Client: The target is an OB-fold domain-containing protein from Burkholderiales, and the design is a 63-residue minibinder.

Target: MEFPKPTEDAVNREMLQAWHAHGELLLQHCTQCAAVTYYPRRICPSCWSSRMENRPSAGEGTVISFSVVHRGVDEAFRQLGTTVTLASVRTDDGPQLITLIVGDDRDQVAIGGRVRLARDADRERYPLPVYSLAPSGKDAS

Starting design: GYRFKVKKPSELHLFYYFHQLFKFENPDVDARIVKDYKDYVIIEVTNPSERFLKFLRKYFKEQ

Predicted starting complex, target first:
């Protein structure tokens, strides 16, 4: 099974297209109160301003929690690999989001581990941004 | 609202990942845990689109 794709609308289109076309994560910044949010909205959830701007994230973050899903729903999930690693990631920009950790090394995921946006992921398959483990500095320590 | 049984912990992350996907098109949808048992939760979904509700019914056990 493919992951369901959000229906594009005037509010979410730029964010969805940035990921699909360029492997970029845009986050919403309120220019009145400086709140940074993930879900596309016309009105700032903190201060109710309509002054929202989409700005690119550097694509770095930290794993807050994760779980590994083995095949449990249907055959389509087997097409994602033998396991699916889901994580809550706090982006360095502030927002926390739930995403997939992709890549052959994903079993090395750990709470507190660094992750980065997987810009080269199969973006037809993954309709929202996904992450991979950051290249390790473990060779230095 | 609509209630679904969701196994802990792996189905819980998966449920919220799907909820996040549909929230991108329907920001008024909400999902909250209303019963919290050892091996599963009951999640109540409010304001789901018909598309999200149909999706949830396909993959999770409705209560």
């Amino acid at each position: 099974m493919e992951f369901p794709k959000p229906t594009e609308d005037a509010v979410n289109r730029e964010m969805l297209q940035a990921w699909h076309a360029h492997g970029e994560l845009l986050l919403q910044h309120c220019t009145q109160c400086a709140a940074v949010t993930y879900y596309p909205r016309r009105i700032c959830p903190s201060c109710w301003s309509s002054r929202m701007e989409n700005r690119p994230s550097a694509g770095e973050g930290t794993v807050i929690s994760f779980s590994v899903v083995h095949r449990g729903v249907d055959e389509a999930f087997r097409q994602l690999g033998t396991t699916v690693t889901l994580a809550s990631v706090r982006t360095d920009d502030g927002p926390q989001l739930i995403t997939l950790i992709v890549g052959d090394d994903r079993d090395q995921v750990a709470i507190g581990g660094r992750v980065r946006l997987a810009r080269d992921a199969d973006r037809e398959r993954y309709p929202l941004p996904v992450y991979s483990l950051a290249p390790s500095g473990k060779d230095a320590s | 609202g609509y209630r679904f049984k969701v196994k802990k912990p792996s189905e819980l992350h998966l449920f919220y990942y799907f909820h996040q996907l549909f929230k991108f098109e329907n920001p008024d949808v909400d999902a909250r845990i209303v019963k919290d048992y050892k091996d599963y939760v009951i999640i109540e979904v409010t304001n789901p689109s018909e598309r999200f509700l149909k999706f949830l019914r396909k993959y999770f056990k409705e209560q």

Where is the site?

Consultant: It spans the target's N-terminal stretch, the loop from Y38 to R41, and strands carrying S67, L86 and I98. The binder's first helix makes most of the contact, with some from its second. All structures and binding changes here are computed predictions, not measurements.

Client: In the first helix, Q20 touches target Y38, Y39 and I98, hydrogen-bonding to the I98 backbone, while L21 meets target P4 and L128. Is Q20E+L21A a gain or a loss?

Consultant: Neither; the prediction is a wash. Glutamate keeps the backbone bond and adds one to target Y39, while alanine reaches only P4. The swaps could be harmless or could offset each other. The starting design remains the running best.

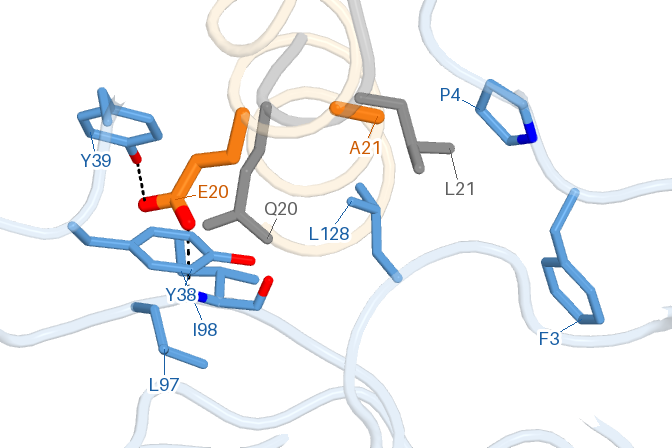
Q20E+L21A near target P4, Y38, Y39, I98 and L128, with old side chains gray, new ones orange and target residues blue. Each close-up shows one of several predicted models, with close polar atoms joined by dashes; the text follows the consensus of the predictions, so the two can differ.

Client: L21T alone, at that same contact with target P4 and L128: good idea or bad?

Consultant: Neither, really. Predicted binding holds steady, so leucine stays. Threonine keeps both contacts and adds target P6, suggesting that a smaller, partly polar side chain is enough here.

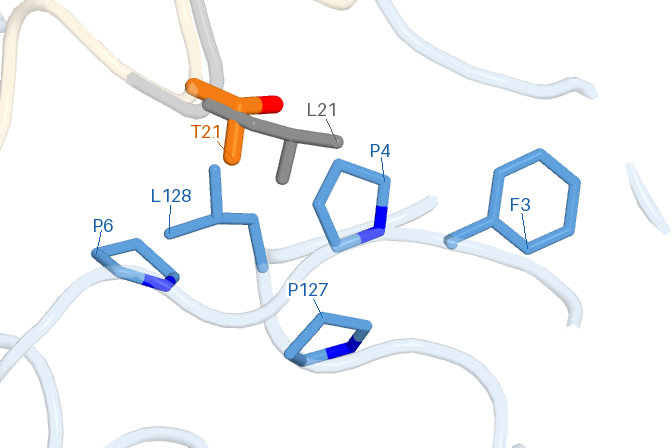
L21T beside target P4, P6 and L128.

Client: Y17, in the first helix, lies against target F3, L86, I98, T99 and L100. Does Y17R retain, exceed or fall short of the running best's binding?

Consultant: It is predicted to retain it, and is not adopted. Arginine touches only target L100. The contacts don't explain why giving up so much hydrophobic packing costs so little.

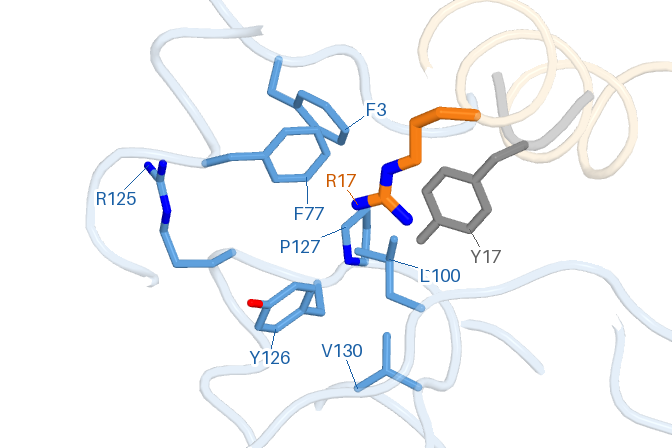
Y17R among target F3, F77, L100 and Y126.

Client: Further along, K23 rests on target Y39, close to the like charge of target R41. Is K23R likely to hurt?

Consultant: No, the modelled interaction stays about the same, and lysine remains. Arginine preserves both the Y39 contact and the positive charge, which may be why. Binder H13 loses some contacts without evident cost.

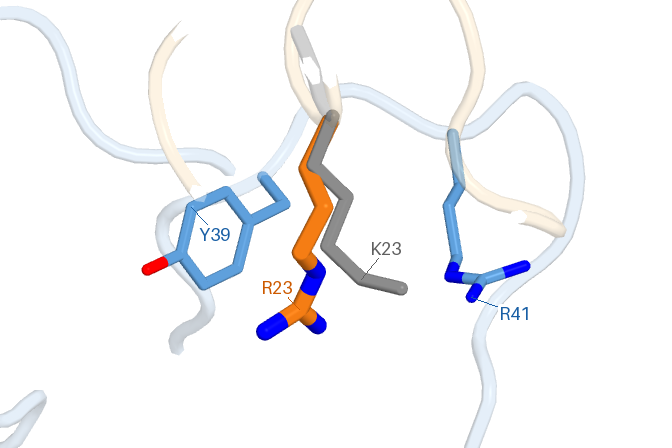
K23R beside target Y39 and R41.

Client: Binder S10 sits in a loop, touching target V69. What's the effect of S10N?

Consultant: Neutral, by prediction, so the running best stands. Asparagine also touches V69, and either small polar residue seems to serve.

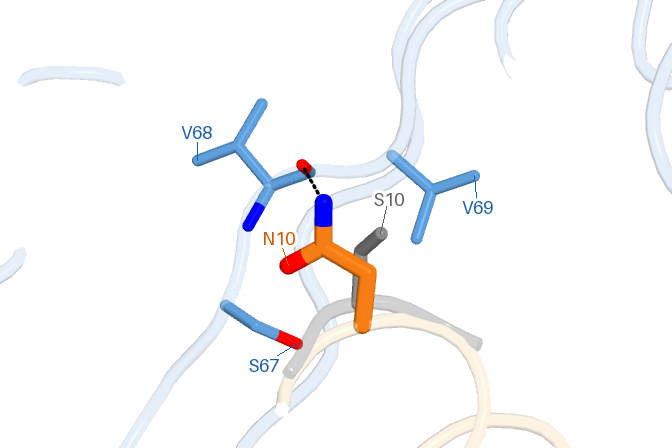
S10N near target S67, V68 and V69.

Client: E25, in the first helix, meets target P6 and T7, hydrogen-bonding to both the side chain and backbone of T7. Is E25L a gain or a loss?

Consultant: A large predicted loss, so glutamate stays. The mutant cannot be placed reliably on the target, leaving its contacts unknown. Leucine's side chain cannot form those hydrogen bonds, which plausibly anchor this end of the helix.

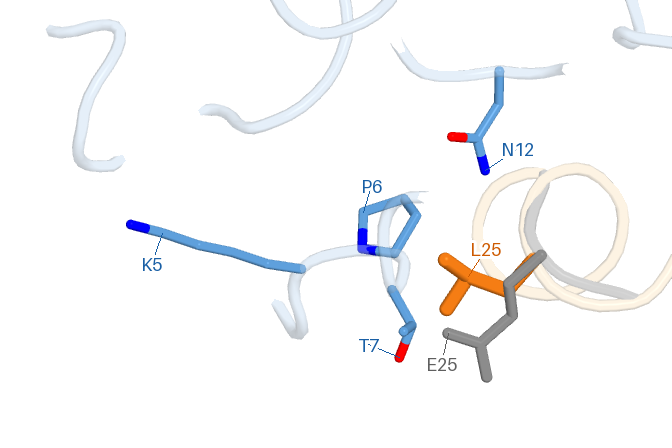
E25L laid onto the earlier design's pose, near target P6, T7 and N12.

Client: Binder L21 touches target P4 and L128, and F55, in the second helix, also touches P4. L21T+F55Y: good idea or bad?

Consultant: Good idea; predicted affinity rises, and this becomes the running best. Threonine adds target P6, tyrosine stays on P4, and binder S10 and H13 gain contacts along the target's strands. Since L21T alone is neutral, the benefit probably involves tyrosine's added hydroxyl, by itself or together with threonine.

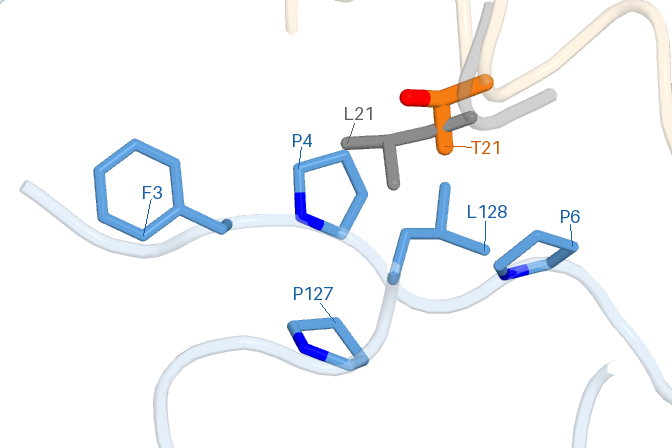
The L21T swap of L21T+F55Y, with target P4, P6 and L128.

Client: Binder T21 now sits against target P4, P6 and L128. Does T21M retain, exceed or fall short of the running best?

Consultant: It falls short in predicted binding, so threonine stays. Methionine keeps those neighbours and adds target K5, but its long, flexible chain may be awkward to accommodate.

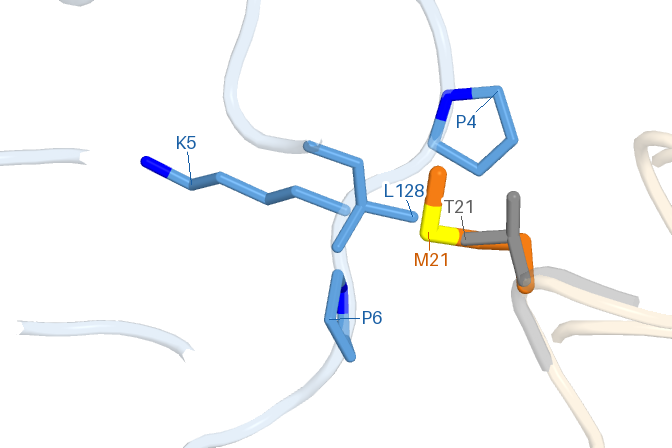
T21M among target P4, K5, P6 and L128.

Client: R51, in the second helix, hydrogen-bonds to the backbone of target K5. Is R51E likely to hurt?

Consultant: Yes, it is expected to hurt, and is dropped. Glutamate finds no lasting contact with the target. Besides losing the bond, it reverses the charge, which may be unwelcome beside backbone carbonyls.

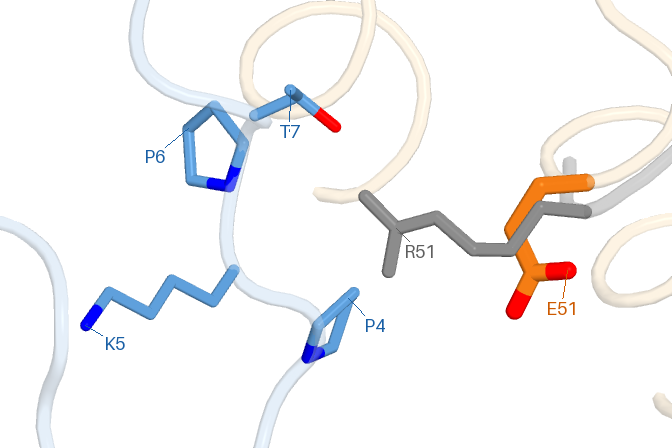
R51E near target P4, K5, P6 and T7.

Client: P27, in the loop after the first helix, only grazes target R41. What's the effect of P27E?

Consultant: Positive, by prediction, and it joins the running best. Glutamate lies against R41 and forms a salt bridge, the likely source of the gain. Binder K58 and Y59 also pick up polar contacts with target E2.

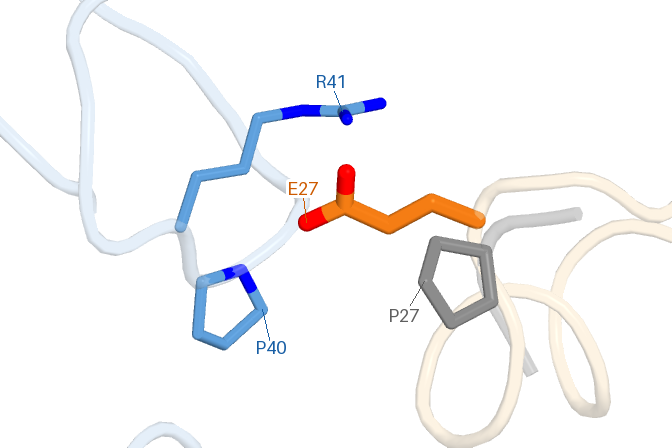
P27E beside target P40 and R41.

Client: F24, in the first helix, nestles among target P6, M15, Y38, Y39, P40 and L128. Is F24L a gain or a loss?

Consultant: A predicted gain, and it is carried forward. Leucine reaches all the same residues, and its backbone recovers a hydrogen bond to target N12 that the starting design has. A smaller hydrophobic group may let the helix settle more comfortably.

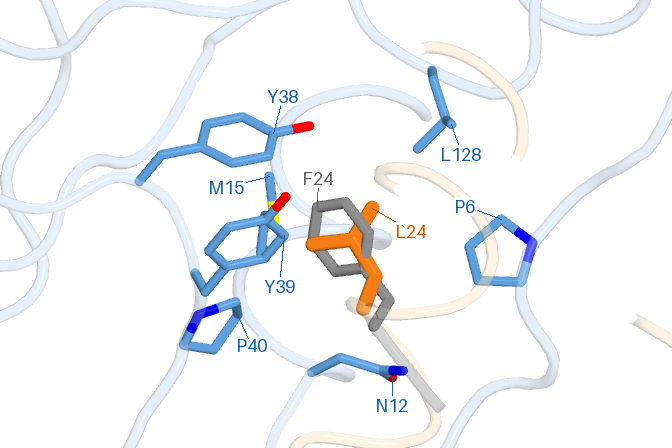
F24L among target P6, N12, M15, Y38, Y39, P40 and L128.

Client: Early in that helix, L14 contacts target F77 and L86. L14F: good idea or bad?

Consultant: Neither; computed binding holds steady, and leucine is kept. Phenylalanine meets the same pair, so this hydrophobic patch seems to accept a ring without rewarding it.

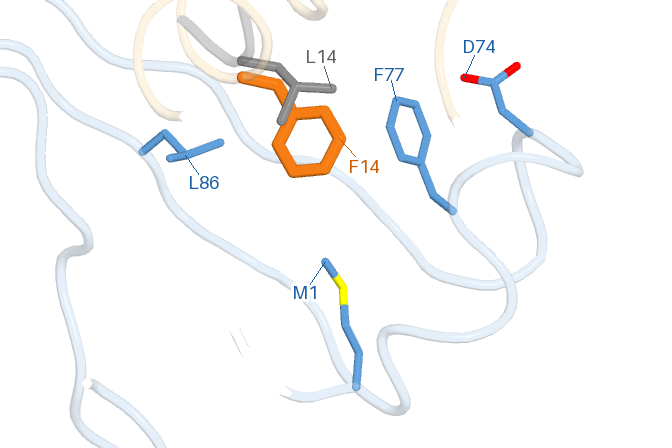
L14F near target M1, D74, F77 and L86.

Client: Binder Q20 still touches target Y38, Y39 and I98 and bonds to the I98 backbone. Does Q20L retain, exceed or fall short of the running best?

Consultant: It falls far short in the prediction, so glutamine stays. Leucine touches the same residues but loses the hydrogen bond. The earlier glutamate mutant keeps that bond and holds level, suggesting that this piece of target backbone needs a polar partner.

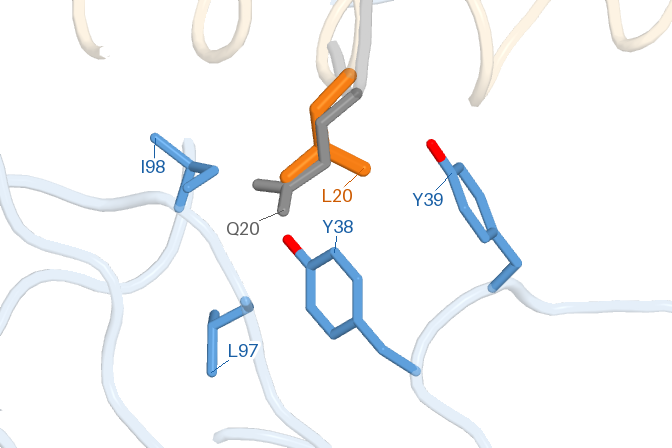
Q20L beside target Y38, Y39, L97 and I98.

Client: Binder Y17 now covers target F3, L86, I98 and T99. Is Y17F likely to hurt?

Consultant: No, the predicted interaction is about the same, and tyrosine remains. Phenylalanine keeps those contacts and adds target L100. The hydroxyl appears dispensable and, given the arginine result, the position looks tolerant.

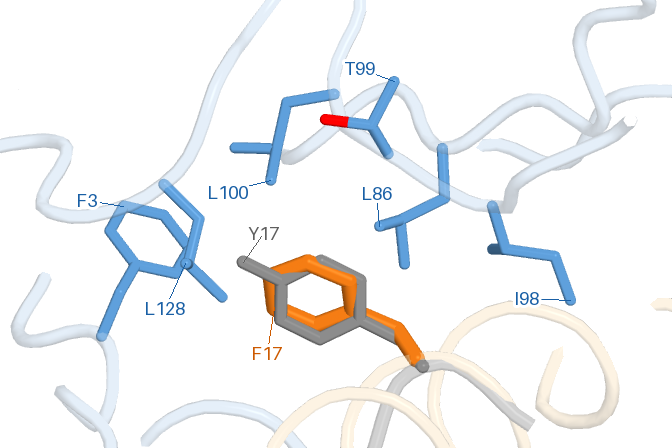
Y17F among target F3, L86, I98, T99 and L100.

Client: In the running best, T21 touches target P4, K5 and L128. What's the effect of T21Y?

Consultant: Negative, with a large predicted drop, so threonine stays. Tyrosine adds target F3 and P6, but more contact need not mean a better fit. As with methionine, the likely trouble is limited room, and a rigid ring would crowd it more.

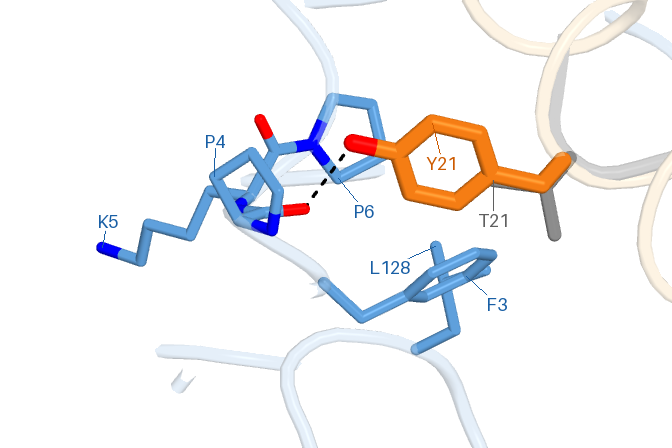
T21Y among target F3, P4, K5, P6 and L128.

Client: Binder L24 occupies the pocket of target P6, M15, Y38, Y39, P40 and L128, with its backbone bonded to N12. Is L24S a gain or a loss?

Consultant: A predicted loss, and it is set aside. Serine keeps only the Y39 contact, and the N12 bond disappears. It is probably too small and polar for this hydrophobic pocket.

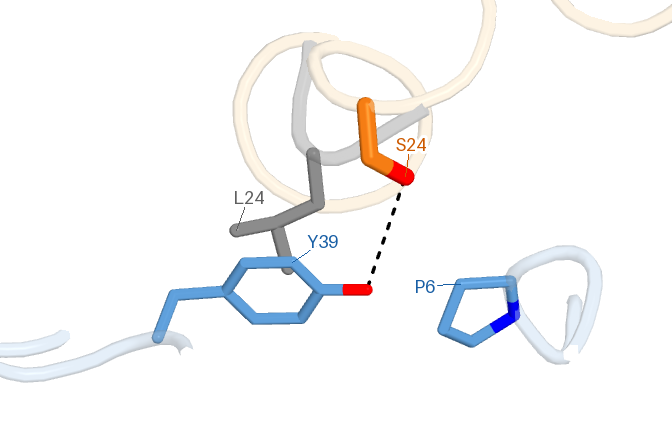
L24S near target P6 and Y39, with the old binder laid onto the new pose.

Client: And L24V, replacing the same leucine in that pocket: good idea or bad?

Consultant: Neither, really; modelled binding holds, and leucine stays. Valine loses target M15 and L128 but keeps P6, Y38, Y39, P40 and the N12 bond. That much hydrophobic filling seems sufficient.

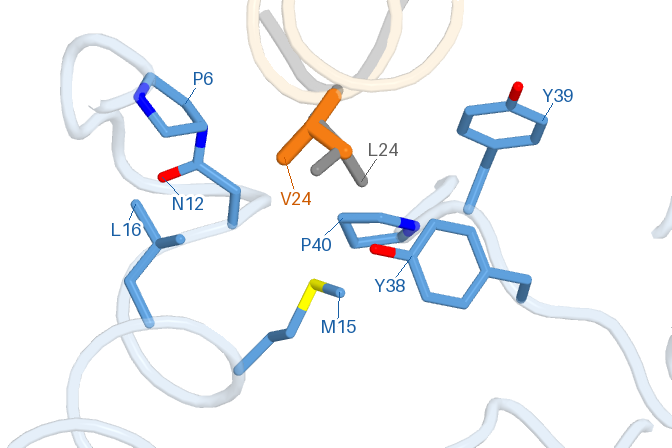
L24V among target P6, N12, M15, Y38, Y39 and P40.

Client: F22, in the first helix, touches only target P4. Does F22L retain, exceed or fall short of the running best?

Consultant: It is predicted to fall far short, so phenylalanine stays. Leucine makes no consistent target contact, and binder H13 and T21 lose some of theirs. Aromatic rings sit well against proline, and this one may also brace the binder's helix, though that is an inference.

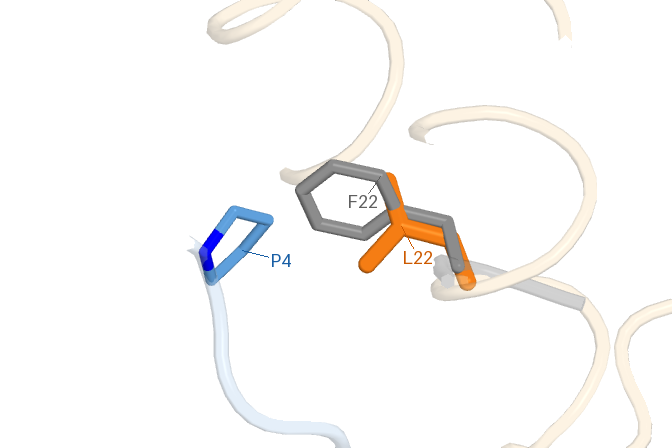
F22L beside target P4.

Client: Back to binder R51 and its hydrogen bond to the target's K5 backbone. Is R51H likely to hurt?

Consultant: No, the interaction is expected to stay about the same, and arginine is kept. Histidine merely brushes K5, so the bond seems dispensable. That points to negative charge as the likelier problem with R51E.

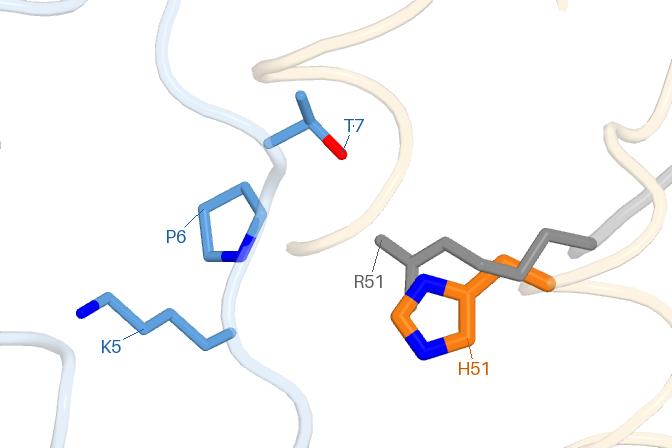
R51H near target K5, P6 and T7.

Client: Which design is best overall?

Consultant: The one carrying L21T+F24L+P27E+F55Y. It is predicted to bind far better than the start, and its interface is modelled with confidence.

Final design: GYRFKVKKPSELHLFYYFHQTFKLENEDVDARIVKDYKDYVIIEVTNPSERFLKYLRKYFKEQ

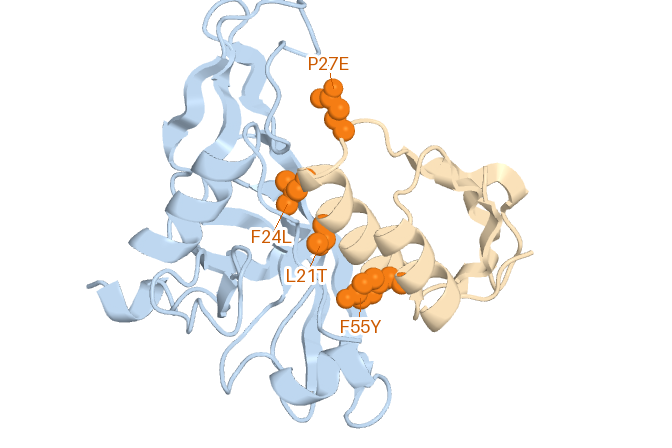
The final complex, with the target pale blue, the binder pale orange and the side chains changed by L21T+F24L+P27E+F55Y as orange spheres.

Client: What does this target want from a binder?

Consultant: The predictions favor a helix that combines polar anchors with well-sized hydrophobic groups. Binder Q20 bonds to the target's I98 backbone and binder E25 to target T7, while E27, just past the helix, pairs with target R41. Binder H13 bonds to target S65 and S67, though no swap tests it.

For packing, they favor phenylalanine at binder position 22 against target P4, and leucine or valine at 24 in the pocket around target Y38 and Y39. A compact residue suits 21, where threonine does well together with binder Y55, which in the final design touches target M1 and P4 and bonds to the E2 backbone.

Binder positions 10, 14, 17 and 23 tolerate the swaps tried. The predictions argue against replacing the polar anchors at 20 or 25 with leucine, putting long or bulky side chains at 21, removing the ring at 22, leaving a small polar residue at 24, or placing a negative charge at 51.